The target was a CoA-binding domain-containing protein, possibly a single domain of it, and the binder was an antibody Fv.

Target sequence: MYGDEAAVRKILTGLGDTWAIVGLSSNQRRAAYGVAEVLQRYGKRVVPVHPKAETVHGEQGYASLADIPFDVDVVDVFVNSDLAGAVADEAVSKGAKAVWFQLDVIDEAAYDRTRAAGLEMVMDRCPAIEIPRLG

Starting design: VH: QVQLQESGPGLVEPSGTLSLTCAVSGGSFDFFTSETWVRQTPGTGLEWIGEIFNNGYINYNPSLKSRVTISVDKSKNQFSLKLSSVIAADTAAYYCARHNLLRPYSDYWGQGTLVTVSS VL: DIQMTQSPSSLSASVGDRVSITCRASQNAYNNRNWYQQKPGKAPKLLINAARKLQSGVPSRVSGSGSGTDFTLTISSLQSEDFATYYCQQYDEKTITFGQGTKVEIK

Folding the sequences together gives this model.
Amino acid sequence: MYGDEAAVRKILTGLGDTWAIVGLSSNQRRAAYGVAEVLQRYGKRVVPVHPKAETVHGEQGYASLADIPFDVDVVDVFVNSDLAGAVADEAVSKGAKAVWFQLDVIDEAAYDRTRAAGLEMVMDRCPAIEIPRLG
Amino acid sequence: QVQLQESGPGLVEPSGTLSLTCAVSGGSFDFFTSETWVRQTPGTGLEWIGEIFNNGYINYNPSLKSRVTISVDKSKNQFSLKLSSVIAADTAAYYCARHNLLRPYSDYWGQGTLVTVSS
Amino acid sequence: DIQMTQSPSSLSASVGDRVSITCRASQNAYNNRNWYQQKPGKAPKLLINAARKLQSGVPSRVSGSGSGTDFTLTISSLQSEDFATYYCQQYDEKTITFGQGTKVEIK
């Protein structure tokens, strides 16, 4: 619904491969765990971001986007809609190229301001669903 | 829609092995589902037995771990429970369930099957 | 292993009453809490996921709240279909545990 097919394709194939995954911990019952594994299978570098700062899927975790000591291309957000807008703002400050809000994560005001800042953005989408469809 | 149905012997001798199968219809195993077994008695309420994820990773209830095996047969769209060395306290209603881990979160449960361990 | 202590074990109430069921975890499990309803002869039904997120088809009179180790299920105006047993559940780490259940009976 939010972000057209061109934006989805551009984020998945055209903006680089380093994905910071906000909400990624070692809890396998959370969607972030499986989605990060799918992203790795498709050649993305995943960077776990969660207060626990766990190593997940062999990648060192960080407590916040600001703590990541290198540039990231895409910020993929699994946190609740009422928290997601602040994460999008942090992604803008981090210098990311795109923000991706996962399924059922929607904040229209954050969408508008993130795009106004020059980033690509989609909401209510999942790369594990979209990547197979690029065919 | 996804439906689950438990099957297996309703009576097991002490020291034997409880063996149940959960048949799933209306949906296949995919990357974002997990399958669980839960049991229930009037005295103990609901007790989680264990779960298996699509990638083959398994968590067991620590109190049962030494006696329990959960497995999946993807070709038959089924998953199974084995509980060895059963005792009277293992008498319970056994439920299978499937969880959709992507949002919106949902689960589906079987109707349950009573298994009695009798001497 | 996170122990879940649910109270009360049973309560009697009338249609229209406000009821609350509490669940205390032995340690913080964040928002990794579910509430289930179970009627006799039926499987448990998920009402609330992630502490407060209402499942589709669950009426708005049902709500979840709480922080830290204490969680509450509230039914603001009890209806005849709400007489059932309610279970809290935590799923924070590898283990999953349920509370002992609360039977809500007609007065």

The site spanned a loop from Asn27 to Arg30, a helical face bearing Glu37, Val38 and Arg41, and neighboring loops around Lys52, Asn80 and Asp104. Binder residues carry H: or L: for the heavy or light chain, target residues have no prefix, and numbering is sequential along each chain. All structures and binding outcomes here were computed, not measured.

## Variant 1

H:Tyr57Thr replaced a CDR-H2 ring that rested against Gln28. The mutation seemed to help predicted binding and became the running best. Threonine kept the contact and added a hydrogen bond to Gln28, suggesting that a short polar side chain suited this amide. Elsewhere, L:Asp92 gained a salt bridge to Lys52.

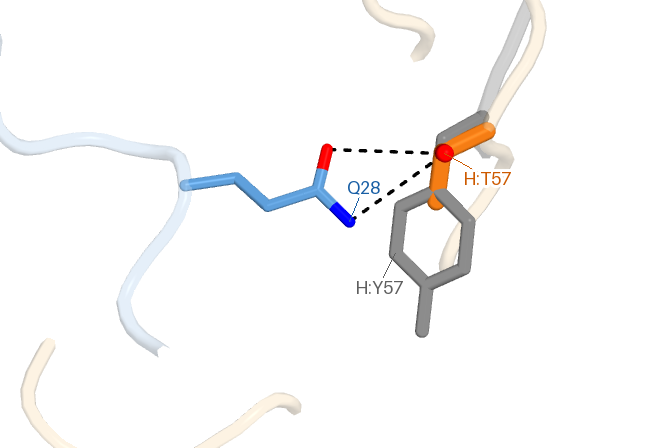
H:Tyr57Thr beside Gln28, with the old side chain gray, the new one orange and the target blue. Only one of the repeated predictions is pictured each time, with dashes for its possible hydrogen bonds; the text goes by what most predictions agree on, which may be fewer bonds.

## Variant 2

L:Tyr91Arg + L:Glu93Ile changed two CDR-L3 residues whose backbones hydrogen-bonded to Arg29. The tyrosine also lay against Arg29 and bonded to Asn27. The binder was now predicted to bind far less readily. No reliable pose emerged, though adding positive charge and removing an acid near Arg29 may have caused repulsion.

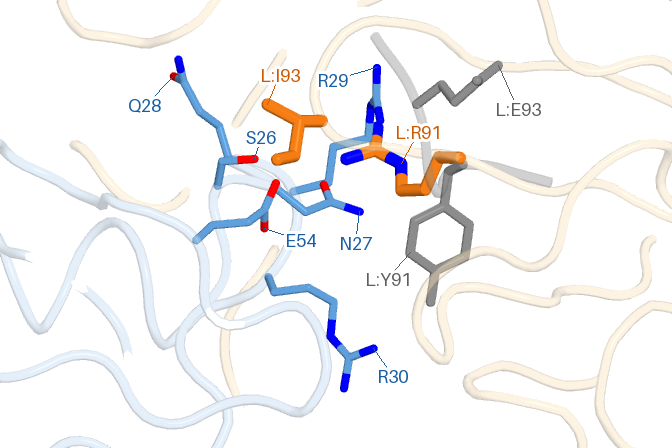
L:Tyr91Arg + L:Glu93Ile laid onto the earlier pose, near Asn27, Arg29 and Arg30.

## Variant 3

H:Leu102Pro + L:Ile96Thr altered a CDR-H3 leucine that grazed Ala31, Val35 and Cys126, and a CDR-L3 isoleucine against Arg29. The computed binding verdict was unfavorable. Threonine hydrogen-bonded to Arg29, but proline made no lasting contact and H:Arg103 lost its bond to the Phe78 backbone. Either a distorted loop or poorer nonpolar cover for Arg29 could have been responsible.

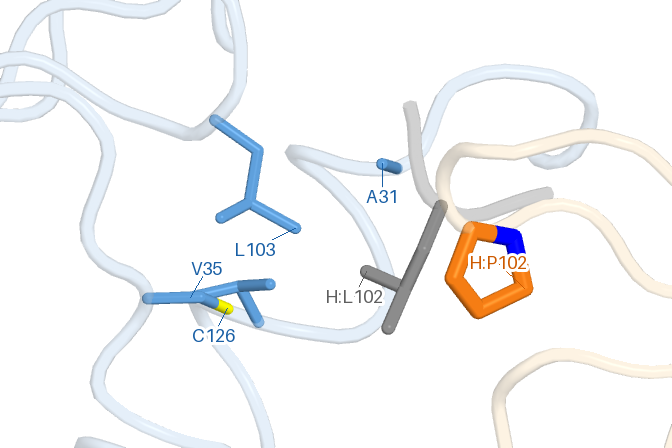
H:Leu102Pro with Ala31, Val35, Leu103 and Cys126.

## Variant 4

H:Phe53Lys + L:Tyr30Phe changed a CDR-H2 ring against Gln28 and Arg29 and a CDR-L1 ring against Pro51 and Lys52. With both installed, the model predicted a far inferior binder. The lysine bonded to the Gln28 backbone but left Arg29, L:Phe30 kept only Lys52, and H:Thr57 lost Gln28. A cation was probably a poor neighbor for Arg29, although neither mutation was tested alone.

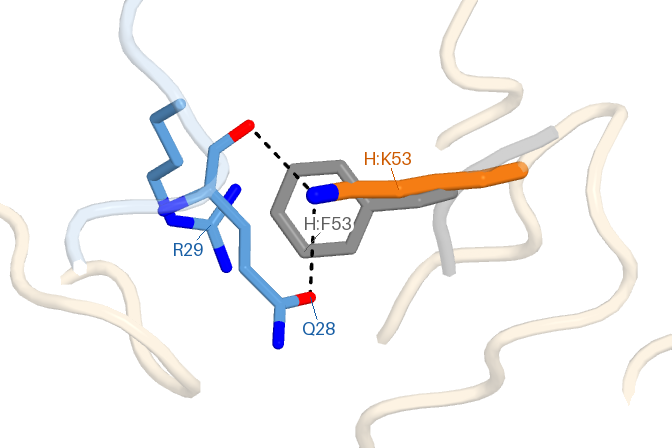
H:Phe53Lys with Gln28 and Arg29.

## Variant 5

L:Ile96Val trimmed one carbon from a side chain touching Arg29. This seemed to hurt predicted binding. Valine scarcely reached the arginine, and the L:Tyr91 backbone lost its bond to Asn27. Isoleucine's full length apparently helped seat Arg29.

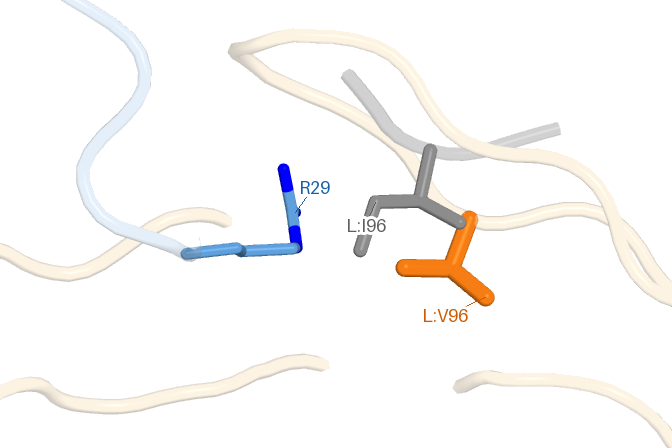
L:Ile96Val beside Arg29.

## Variant 6

H:Glu51Gln neutralized the CDR-H2 acid that formed a salt bridge with Arg29. The modelled binder now bound the target much less readily. Glutamine still touched Arg29 and hydrogen-bonded to it, so the missing charge was the likely cause. The bridge from L:Asp92 to Lys52 also disappeared.

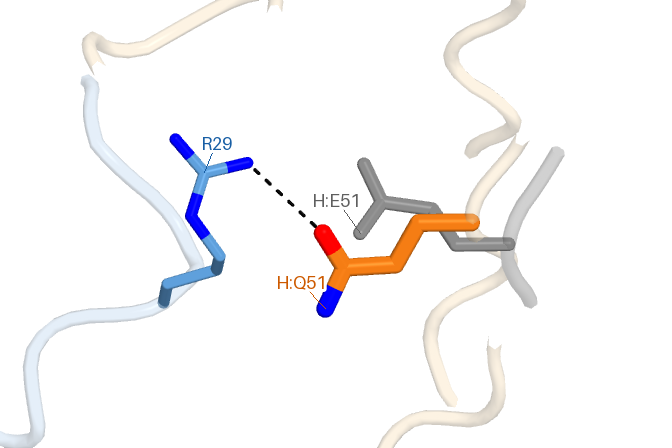
H:Glu51Gln beside Arg29.

## Variant 7

H:Phe53Ser + H:Asn55Thr + H:Thr57Tyr changed three neighbors of Gln28: the ring that also met Arg29, an asparagine in faint contact, and the hydrogen-bonding threonine. The predicted binding verdict was strongly unfavorable. The pose was too uncertain to assign contacts, but removing the ring while undoing the first mutation plausibly weakened the hold on this loop.

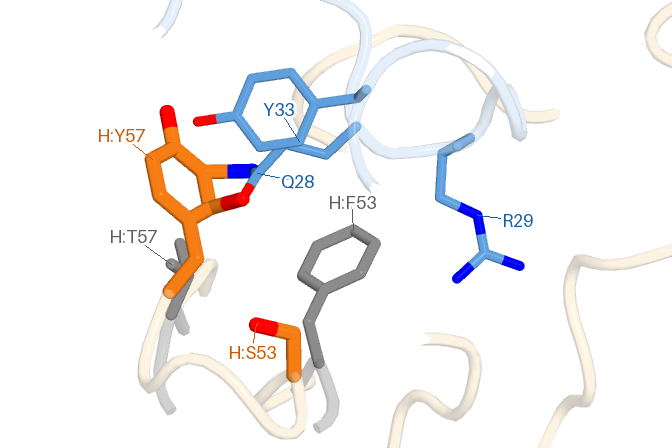
H:Phe53Ser and H:Thr57Tyr with Gln28, Arg29 and Tyr33.

## Variant 8

H:Leu102Ile moved the branch point of the side chain that brushed Ala31, Val35 and Cys126. With it installed, the design was expected to be a much poorer binder. Isoleucine settled against Ala31, Leu103 and Cys126, yet the bonds from H:Arg103 to Phe78 and from L:Tyr91 to Asn27 vanished. Like proline, a beta-branched residue may have restricted the CDR-H3 backbone.

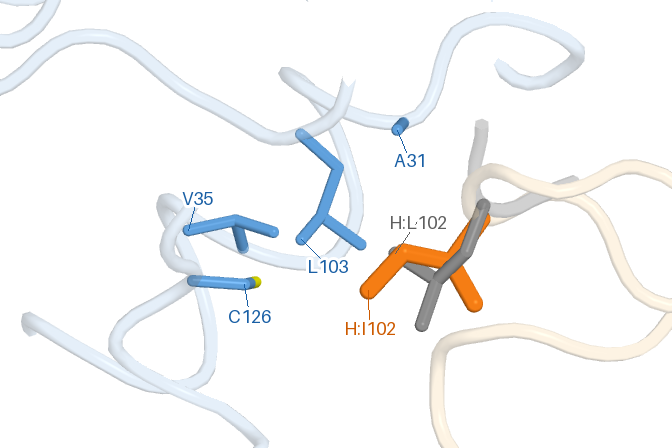
H:Leu102Ile among Ala31, Val35, Leu103 and Cys126.

## Variant 9

H:Phe53Asp put an acid in place of the ring against Gln28 and Arg29. It seemed to hurt predicted binding severely, and no dependable pose was found. Designs with lysine, serine and aspartate here had all fared badly, suggesting a need for a broad nonpolar surface that neither charge could replace.

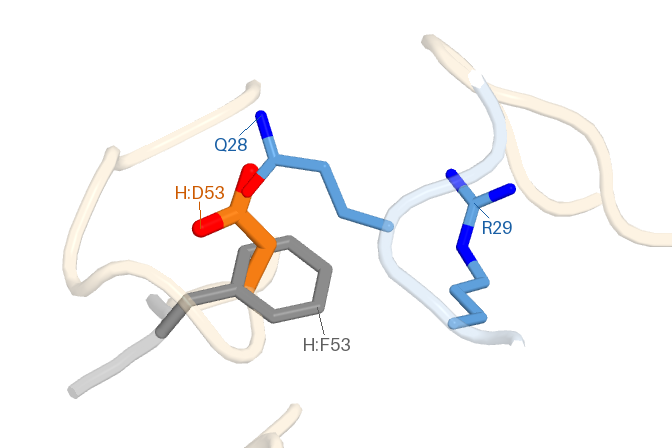
H:Phe53Asp laid onto the earlier pose, with Gln28 and Arg29.

## Variant 10

L:Asn32Tyr + L:Gln55Gly + L:Ile96Val changed a CDR-L1 hydrogen-bond partner of Arg30, a CDR-L2 residue without stable contact, and the isoleucine against Arg29. The binder was now computed to bind less readily. Tyrosine leaned on Asn27 and Arg30 without that hydrogen bond, glycine stayed out of contact, and valine touched Arg29. The valine mutation, unfavorable alone, may have contributed.

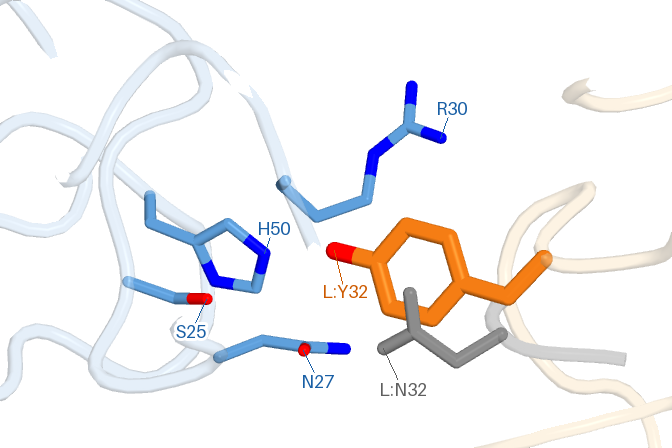
L:Asn32Tyr with Asn27, Arg30 and His50.

## Variant 11

H:Phe31Asn + H:Phe53Thr + H:Arg103Val altered all three heavy-chain CDRs. H:Phe31 had covered Gly34, Glu37, Val38 and Arg41, H:Phe53 had met Gln28 and Arg29, and H:Arg103, near Arg30, had touched Leu103 and bonded to Phe78. The modelled binding verdict was strongly unfavorable. The pose shifted: asparagine lost the helix, threonine only skimmed Gln28, and valine met Cys126. Losing three large side chains probably removed too much support.

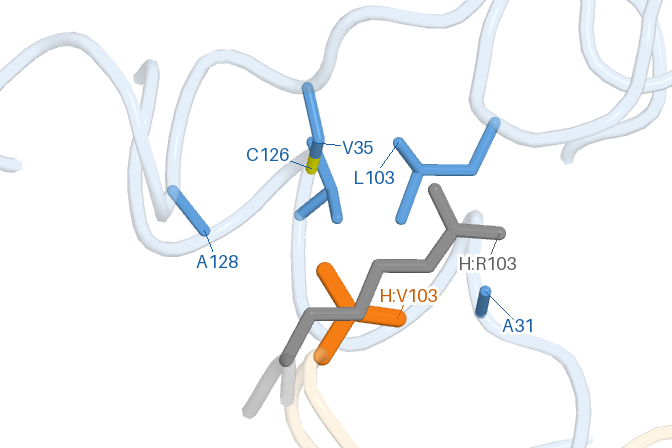
H:Arg103Val near Leu103 and Cys126, with the old binder laid onto the new pose.

## Variant 12

H:Phe31Arg + H:His99Lys replaced that same helix-covering ring and a CDR-H3 histidine with no persistent contact. With these installed, the design was predicted to be a superior binder and succeeded variant 1 as the running best. Arginine kept Gly34 and Val38 and formed a salt bridge with Glu37, while lysine made no stable contact. The bridge may have outweighed the nearness of Arg41 and the loss of the H:Arg103 bond to Phe78, though the two mutations were not separated.

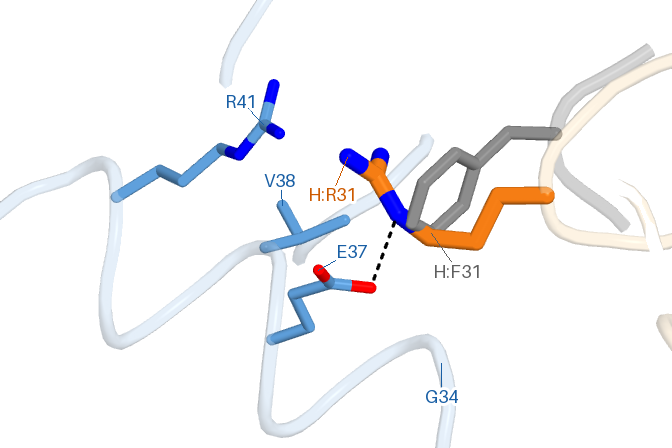
H:Phe31Arg with Gly34, Glu37, Val38 and Arg41.

## Variant 13

L:Asn31Asp + L:Arg52Ser + L:Lys53Ser changed a CDR-L1 asparagine lightly touching Arg30 and Asn80, a CDR-L2 arginine without a steady partner, and a lysine salt-bridged to Asp104. The set seemed to help predicted binding and became the running best. Aspartate paired with Arg30, both serines hydrogen-bonded to Asn80, and H:Arg103 bonded to the Phe78 and Leu103 backbones. Together these gains likely repaid the lost Asp104 bridge.

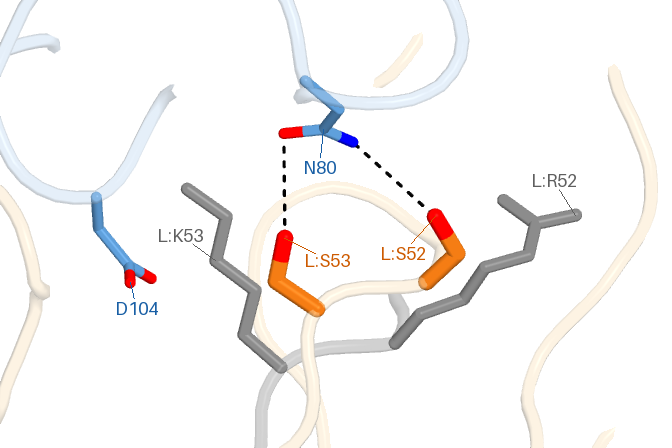
L:Arg52Ser and L:Lys53Ser with Asn80 and Asp104.

## Variant 14

L:Tyr30Asp removed a ring lying across His50, Pro51 and Lys52. The binder was now expected to bind less readily. Aspartate only grazed His50 and formed no bridge with Lys52, while L:Ser52 lost its bond to Asn80. The ring's packing may have steadied the nearby light-chain contacts.

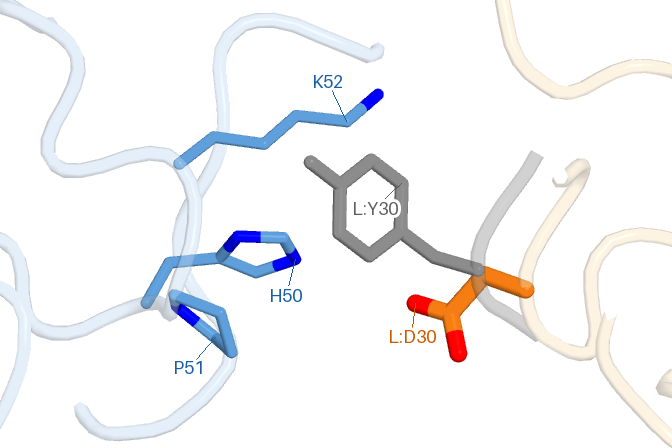
L:Tyr30Asp with His50, Pro51 and Lys52.

## Variant 15

L:Asp92Gln replaced the CDR-L3 acid paired with Lys52. The computed binding verdict was unfavorable. Glutamine made only glancing contact with Asn27, Arg29 and Lys52, and the bonds from L:Asn32 to Asn27 and from L:Ser52 to Asn80 were lost. The salt bridge had probably helped position the light chain.

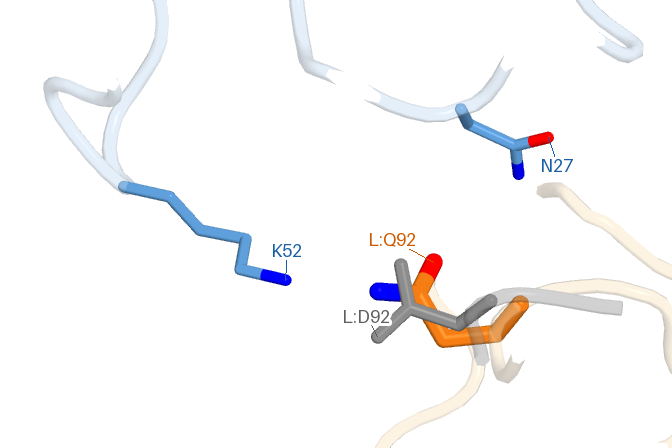
L:Asp92Gln with Asn27 and Lys52.

## Final design

Variant 13 was the overall best, with predicted binding far better than at the start. It carried H:Phe31Arg + H:Tyr57Thr + H:His99Lys + L:Asn31Asp + L:Arg52Ser + L:Lys53Ser, and its interface was modelled with confidence.

Final sequences: VH: QVQLQESGPGLVEPSGTLSLTCAVSGGSFDRFTSETWVRQTPGTGLEWIGEIFNNGTINYNPSLKSRVTISVDKSKNQFSLKLSSVIAADTAAYYCARKNLLRPYSDYWGQGTLVTVSS VL: DIQMTQSPSSLSASVGDRVSITCRASQNAYDNRNWYQQKPGKAPKLLINAASSLQSGVPSRVSGSGSGTDFTLTISSLQSEDFATYYCQQYDEKTITFGQGTKVEIK

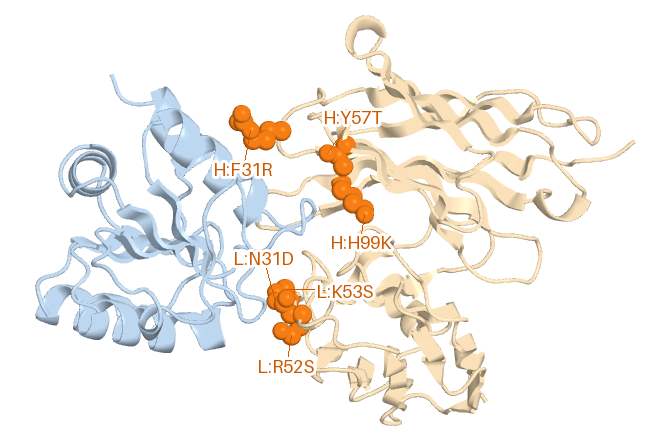
The final complex, with the target pale blue, the binder pale orange and the mutated side chains as orange spheres.

## What the target wanted

The predictions favored enclosing Arg29 with an acid at H:51, an aromatic ring at H:53 and isoleucine at L:96, alongside H:Leu101 and the CDR-L3 backbone. Around that core they favored threonine at H:57 for Gln28, tyrosine at L:30 across His50 to Lys52, and an acid at L:92 for Lys52.

Arginine at H:31 for Glu37, an acid at L:31 for Arg30, and serines at L:52 and L:53 for Asn80 were supported only as parts of combined mutations. H:Phe32 on the helix and H:Arg103 against the target backbone also carried the modelled interface.

The predictions argued against neutralizing the paired acids, shrinking the nonpolar side chains around Arg29, or replacing H:Leu102 with a more restrictive residue, even when the replacement made new contacts of its own.